# Editing a nanobody against SH3 and cysteine-rich domain-containing protein 3-like

The target is SH3 and cysteine-rich domain-containing protein 3-like, from Gnathostomata.

Target sequence: GPQCSSPPPLFRQGKIGEKIGYFPPNFIIRVRAGERVHKVTRSFVGNREIGQITLKKDQIVVQKGEEVNGYVKVYTGRKVGLFPVGFLQEI

Starting nanobody, numbered sequentially along the chain: QVQLQESGGGLVQAGGSLRLSCAASGSTISGYQMGWYRQAPGKQRELVAVIVESATNYADSVKGRFTISRDNAKNTVYLQMDSLRPEDTAVYYCNAVNLEDEDLDYWGQGTQVTVSS

Predicted starting complex, target first:
């Protein structure tokens, strides 16, 4: 079955000990070549009118694109939005 | 309920400095996200600085020139503005967001900063 052909565990999300913090259901995140992974170091409530995303401390996100004006687009596996780079730590 | 009062605005020559204060009352702000926004005539309001605990983030246009800080003993947030430019002319607003209840945010009345060339 598919389990026998699974890739190395380093890229499995969720219950694998990769650089992942708190794990709510359906939080598996795929990381594509060249993409950078961050841990949220501070909770931040984003302003949705300007495209910012609200995230809690210890969430894991994938950077989608380059930093602009102190913010970077991040992807949580379900949502995308702008998040302050000062509240992220690359892992 | 939190009430915010900004002060410290005024007229200053380009290259000068101002320090804005945002005094909070009604609740301690130590557990809040505090931010400074600005709005110039005919433009959209922009977030220039934000602080959560000791972590900060800045808009590129003010990075290196502006410093946000807080004094929890005085229940006050500051924006130190150095090397001011005419482009910094705006009404500056203090914003507080309760991190435990994201629907509760508060705004001050604003303070005018005018930078002459």
């Amino acid at each position: 079955g598919p389990q026998c052909s699974s890739p190395p565990p380093l890229f499995r999300q969720g219950k694998i000990g990769e650089k992942i913090g708190y794990f709510p259901p359906n939080f598996i995140i795929r990381v594509r070549a060249g993409e950078r992974v961050h841990k949220v170091t501070r909770s931040f409530v984003g302003n949705r009118e300007i495209g910012q995303i609200t995230l809690k401390k210890d969430q894991i996100v994938v950077q989608k694109g380059e930093e602009v004006n102190g913010y970077v687009k991040v992807y949580t596996g379900r949502k995308v939005g702008l998040f302050p780079v000062g509240f992220l730590q690359e892992i | 309920q939190v009430q915010l009062q900004e002060s410290g605005g005024g007229l200053v020559q380009a290259g000068g400095s101002l320090r804005l204060s945002c005094a909070a009352s009604g609740s301690t702000i130590s557990g809040y996200q505090m931010g400074w926004y600005r709005q110039a005539p005919g433009k959209q309001r922009e977030l220039v600085a934000v602080i959560v605990e000791s972590a900060t983030n800045y808009a590129d246009s003010v990075k290196g020139r502006f410093t946000i800080s807080r004094d929890n003993a005085k229940n006050t947030v500051y924006l130190q503005m150095d090397s001011l430019r005419p482009e910094d002319t705006a009404v500056y607003y203090c914003n507080a967001v309760n991190l435990e209840d994201e629907d509760l945010d508060y705004w001050g009345q604003g303070t005018q900063v005018t930078v002459s060339s």

All structures and binding effects here are inferred by computation, and none has been measured.

## CDR2 and the target's loops

The first trial changes the binder's alanine 59 to arginine. If you make this edit, predicted binding drops sharply. Ala59, in CDR2, only grazes target Asn69, and with arginine there the complex cannot be modelled reliably. Alanine has little contact to lose, so the trouble probably comes from the added length or charge. The starting design remains the parent sequence, meaning the best design so far and the one that receives the next edit.

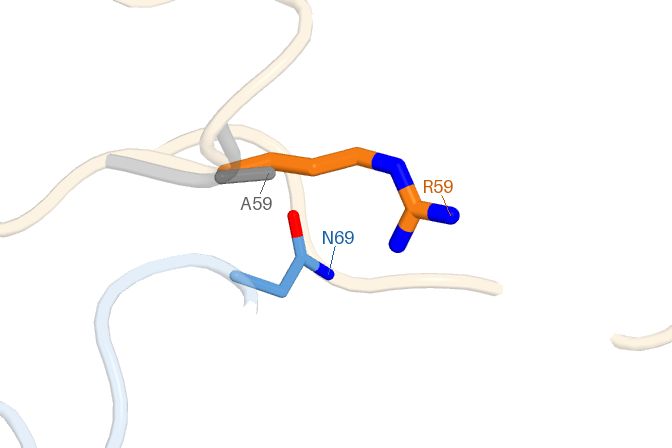
Alanine 59 (gray) to arginine (orange), laid onto the parent's pose, with target Asn69 in blue. The close-ups each come from a single predicted structure, whose polar contacts are dashed; the text follows the consensus of the predictions, so the two can differ.

Trial 2 changes alanine 55 to valine, and predicted affinity is lower than the parent's. Both side chains sit against target Arg42 and Phe87. The variant even adds contacts elsewhere, including binder Leu47 against target Tyr71, so the contacts alone don't explain the loss. A branched side chain may fit this spot less comfortably than a methyl group.

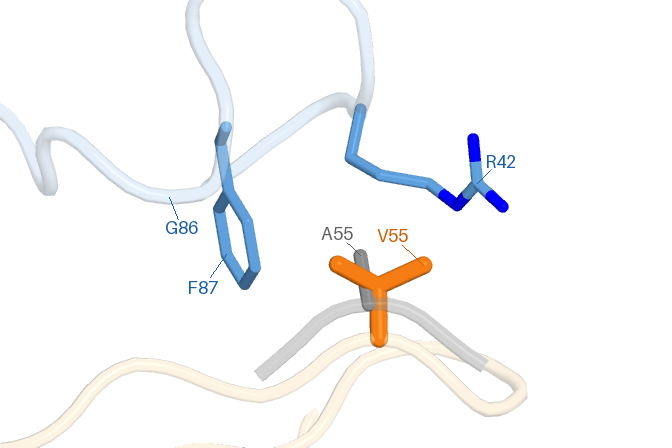
Alanine 55 to valine, with target Arg42, Gly86 and Phe87.

Trial 3 takes glutamate 53 to tryptophan. Against the parent sequence, this variant loses heavily on predicted affinity. Glu53 forms a salt bridge with target Arg42, which a neutral indole cannot reproduce, and the variant has no dependable binding pose.

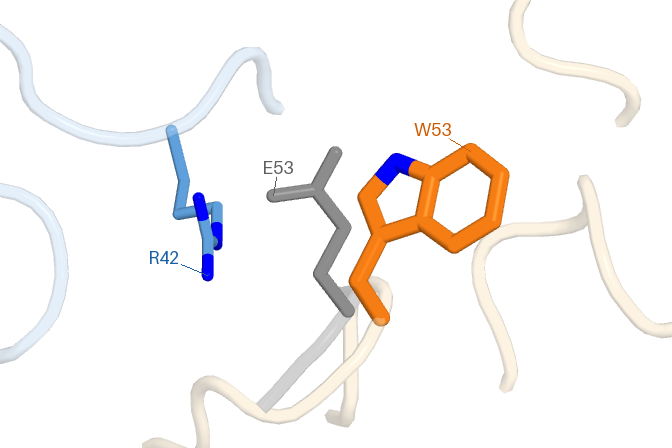
Glutamate 53 to tryptophan, with target Arg42.

If you change asparagine 57 to serine, as trial 4 does, predicted binding goes up. Asn57 hydrogen-bonds to the target backbone at Gly70, Val85 and Gly86 and rests on Pro84. Serine keeps the bonds to Val85 and Gly86 and lies against Gly86 instead.

Elsewhere, binder Tyr37 now meets target Ile50 and hydrogen-bonds to Gln52, and binder Glu46 bonds to target Asn69, while binder Leu99 eases off target Ser43. The shorter side chain plausibly satisfies the same loop while letting the framework settle closer. Ser57 is carried forward.

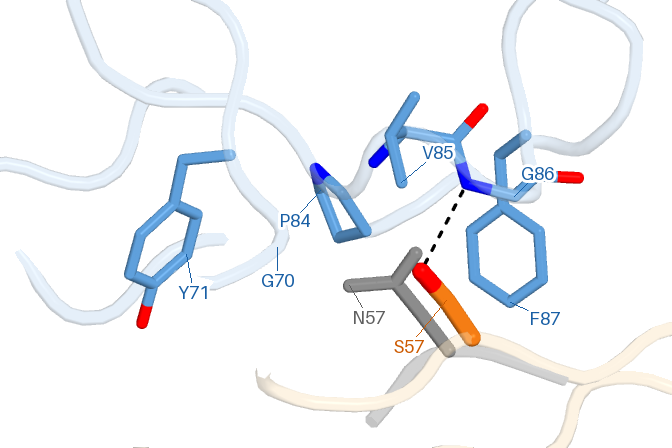
Asparagine 57 to serine, with target Gly70, Tyr71 and Pro84 through Phe87.

Trial 5 changes that serine 57 to tryptophan, and expected affinity is far lower than the new parent's. Serine's hydrogen bonds to the backbone of target Val85 and Gly86 give way to a complex with no clear arrangement. A site that suits a small hydroxyl probably has no room for an indole.

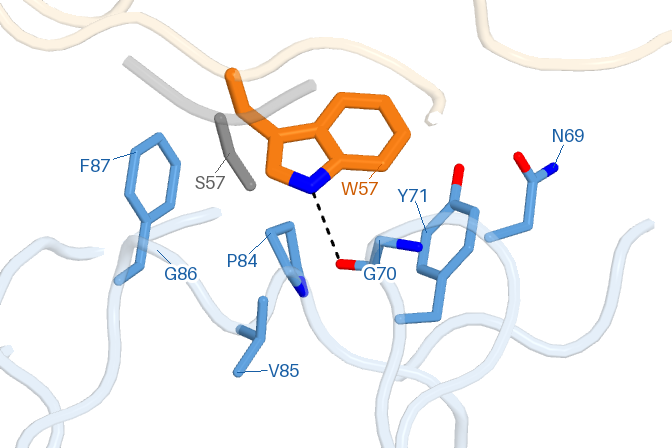
Serine 57 to tryptophan, with target Asn69 through Tyr71 and Pro84 through Phe87.

## The CDRs around target Val45 and Gly70

Trial 6 changes valine 97 to phenylalanine in CDR3. Against the parent sequence, it loses by a wide margin on computed affinity. Val97 makes a hydrophobic contact with target Val45, whereas the variant cannot be placed with confidence. Phenylalanine is also hydrophobic, so size or shape is the likely problem.

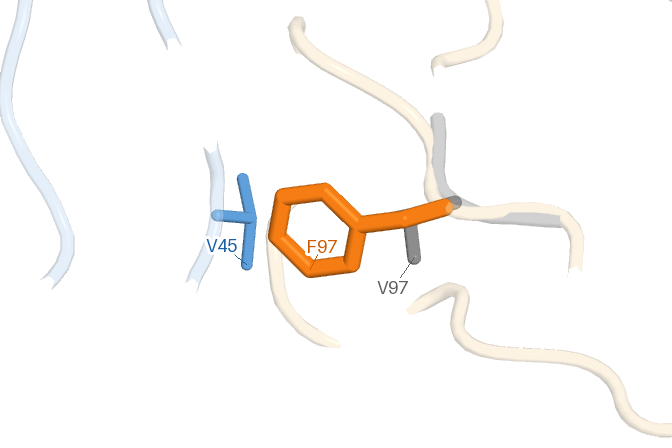
Valine 97 to phenylalanine, laid onto the parent's pose, with target Val45.

Change leucine 99 to proline, as in trial 7, and modelled binding rises. In the parent, this CDR3 leucine only brushes target Ser43, Val45 and Lys56, and proline makes no lasting contact at all. However, binder Gln33 gains packing against target Val45 and binder Asp105 gains a hydrogen bond to target Asn47, while the backbone of binder Asp60 loses its bond to target Asn69.

Proline restricts the backbone, so it may help indirectly by holding CDR3 in a useful shape. Pro99 joins Ser57 in the parent sequence.

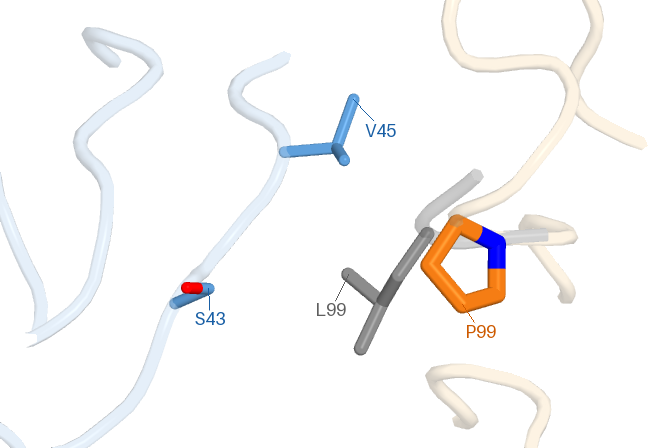
Leucine 99 to proline, with target Ser43 and Val45.

For trial 8, tyrosine 58 to valine in CDR2, predicted affinity falls below the parent's. Tyr58 lightly touches target Gly70 and Val85, and valine keeps only the touch on Gly70. That small difference hardly explains the result, though the ring may support the binder's own structure.

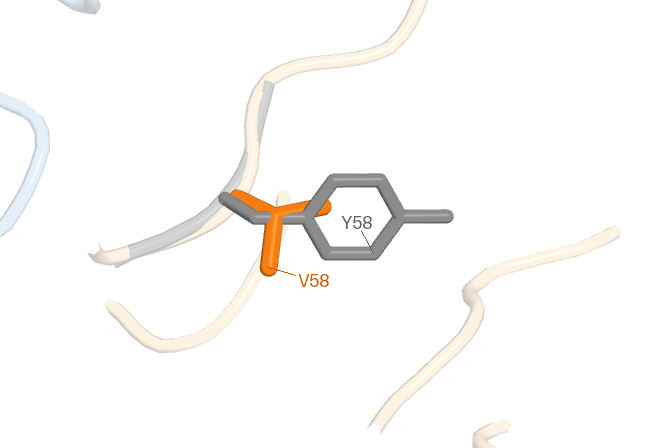
Tyrosine 58 to valine, with no target residue near enough to draw.

Trial 9 changes glutamine 33 to tryptophan in CDR1, and the variant loses badly to the parent on expected affinity. Gln33 lies against target Phe44 and Val45 and hydrogen-bonds to the Val45 backbone. With tryptophan, no trustworthy pose emerges. The slim amide can pack and bond at once, which a rigid ring system probably cannot do in the same space.

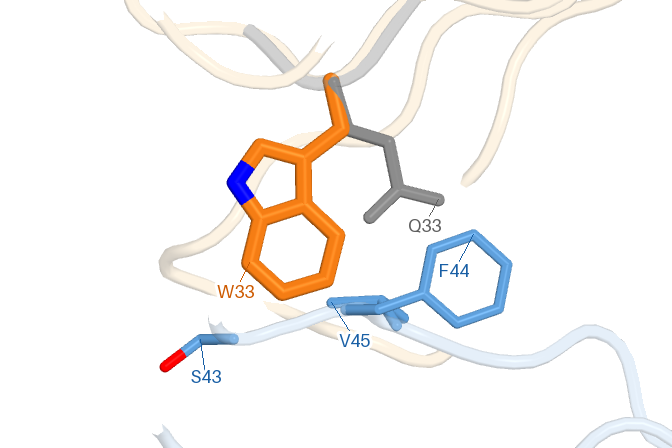
Glutamine 33 to tryptophan, laid onto the parent's pose, with target Ser43, Phe44 and Val45.

## CDR2 along target Arg42, Phe87 and Asn69

Trial 10 repeats glutamate 53 to tryptophan, now alongside Ser57 and Pro99. If you make the edit in this parent, predicted binding goes down. The salt bridge to target Arg42 disappears, and Trp53 finds no stable partner. Binder Asp105 also loses its bond to target Asn47, and new packing of binder Ala59 against target Asn69 apparently does not compensate.

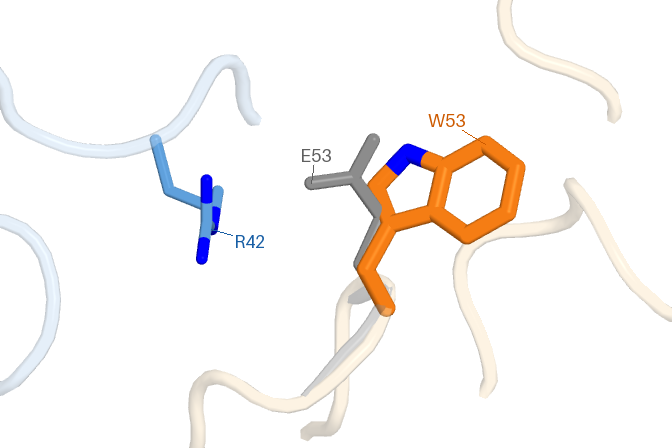
Glutamate 53 to tryptophan, with target Arg42.

Trial 11, serine 54 to glycine, gives a computed affinity similar to the parent's. Ser54 hydrogen-bonds to target Arg42 in the starting design but only skims it in this parent, and glycine has no persistent contact. The hydroxyl seems dispensable by this stage, but the edit is not kept.

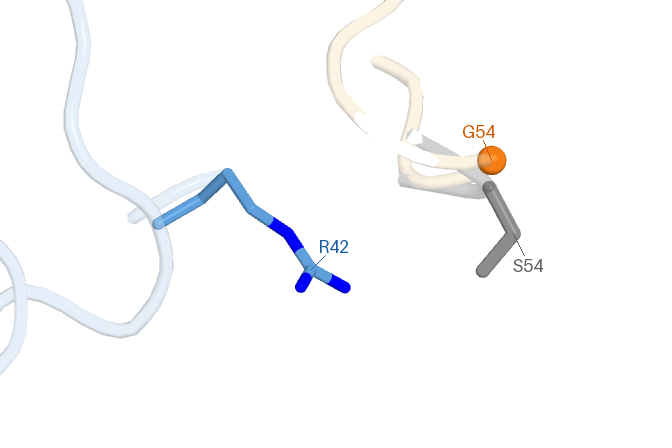
Serine 54 to glycine, with target Arg42.

Trial 12 changes threonine 56 to isoleucine, which ties with the parent on predicted affinity. Either residue makes only glancing contact with target Gly86 and Phe87, so the extra hydrophobic surface appears to go unused. Thr56 stays.

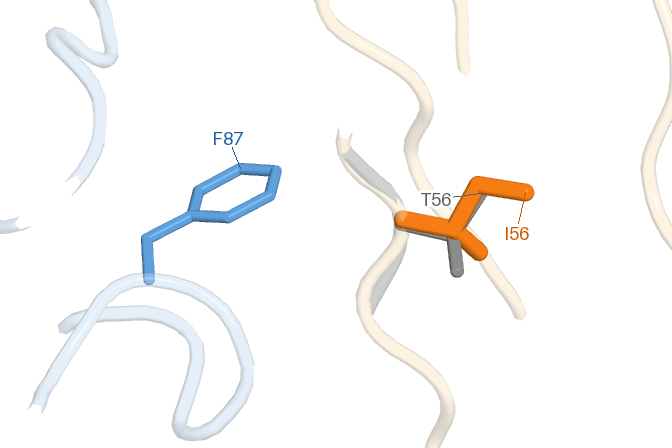
Threonine 56 to isoleucine, with target Phe87.

If you change alanine 59 to glutamine, as in trial 13, modelled binding stays about the same. Alanine grazes target Asn69 and Gly70, while glutamine settles against Asn69 without evident benefit, so Ala59 is retained. Since a longer neutral side chain fits, arginine's earlier result may reflect its charge or still greater reach, although that trial uses a different parent.

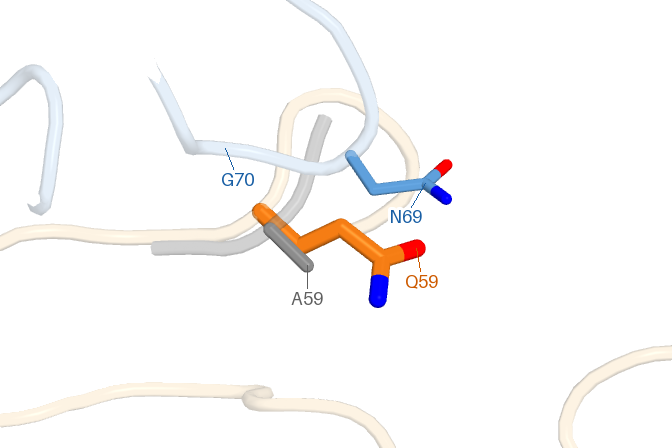
Alanine 59 to glutamine, with target Asn69 and Gly70.

Trial 14 takes alanine 55 to isoleucine, and predicted affinity is much lower than the parent's. Isoleucine still rests on target Arg42 and Phe87. Meanwhile, the backbone of binder Leu47 gains a hydrogen bond to target Tyr71, and binder Asp105 loses its bond to target Asn47. Together with the valine result, this suggests that bulk at position 55 shifts how the whole nanobody sits.

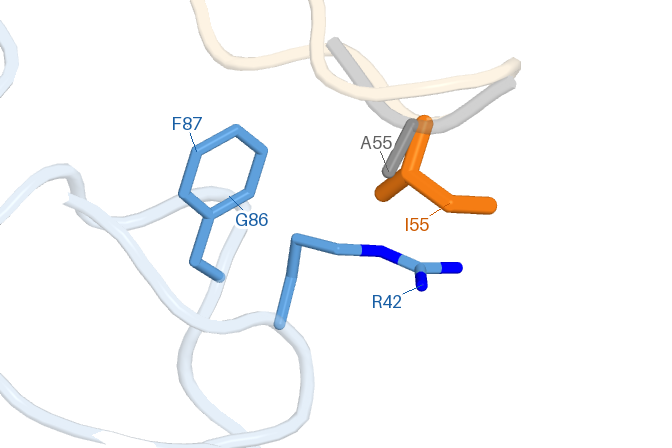
Alanine 55 to isoleucine, with target Arg42, Gly86 and Phe87.

Trial 15 changes tyrosine 58 to phenylalanine. Against the parent sequence, it comes out about level on expected affinity and is not adopted. Both rings make the same faint contact with target Gly70 and Val85. Set beside the valine variant, this suggests that the aromatic ring matters and its hydroxyl adds little.

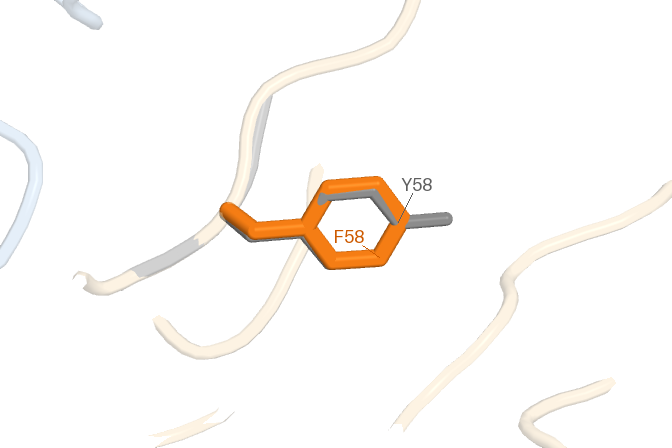
Tyrosine 58 to phenylalanine, with no target residue near enough to draw.

Change glutamate 53 to glutamine, as in trial 16, and predicted binding falls steeply. Where the parent has a salt bridge to target Arg42, the variant has no reliable docked arrangement. Glutamine keeps nearly the same size and shape, making this the clearest sign that the negative charge is what counts.

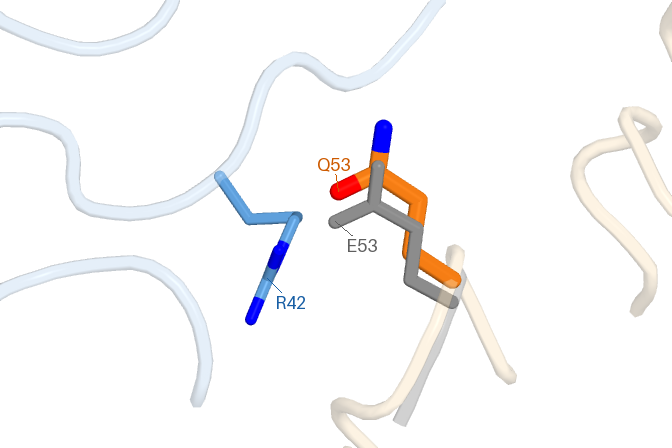
Glutamate 53 to glutamine, laid onto the parent's pose, with target Arg42.

Trial 17 changes alanine 55 to arginine, and computed affinity is far below the parent's. Alanine tucks against target Arg42 and Phe87, while the arginine variant yields no convincing pose. It probably crowds the site and also brings a positive charge up against Arg42.

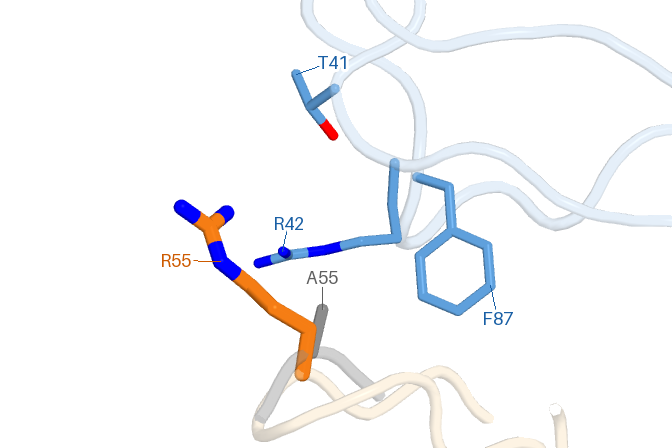
Alanine 55 to arginine, laid onto the parent's pose, with target Thr41, Arg42 and Phe87.

## The whole interface

The best design combines asparagine 57 to serine with leucine 99 to proline, and it is predicted to bind far better than the starting nanobody, with a confidently modelled interface.

Final sequence: QVQLQESGGGLVQAGGSLRLSCAASGSTISGYQMGWYRQAPGKQRELVAVIVESATSYADSVKGRFTISRDNAKNTVYLQMDSLRPEDTAVYYCNAVNPEDEDLDYWGQGTQVTVSS

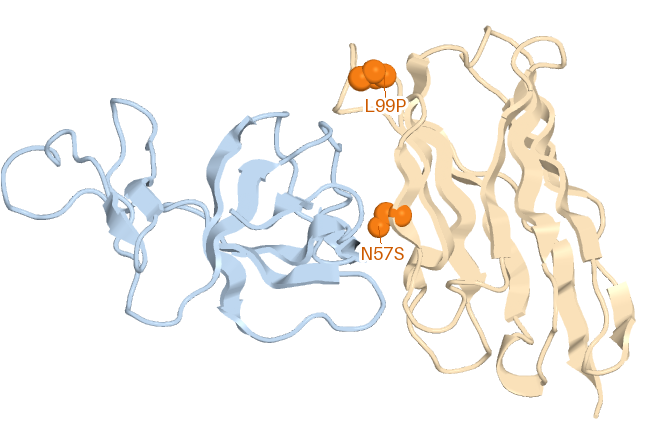
The final complex, with the target in pale blue, the binder in pale orange and the side chains of binder Ser57 and Pro99 as orange spheres.

The predictions favor a compact CDR2 against target Arg42 and the Pro84 to Phe87 loop. That means a negative charge at binder position 53, a side chain as small as alanine at 55, and a small hydrogen-bonding residue such as serine at 57. Binder Val50 and Val52 add hydrophobic packing around target Phe87, though neither is varied here.

Around target Val45, they favor glutamine at binder position 33 for its packing and its bond to the target backbone, a modest hydrophobic residue at 97, and proline at 99, probably for loop shape. Further contacts in the final model go untested: binder Tyr37 with target Ile50 and Gln52, binder Leu47 with target Tyr71, binder Asp105 with target Asn47, and a salt bridge from binder Glu102 to target Lys56. The possible repulsion between binder Asp60 and target Glu67 is also untested.

The binder tolerates glycine at 54, isoleucine at 56, phenylalanine at 58 and glutamine at 59, each without predicted gain. The predictions argue against removing the charge at 53 or the ring at 58, placing arginine at 59, enlarging 55, and putting large aromatics at 33, 57 or 97.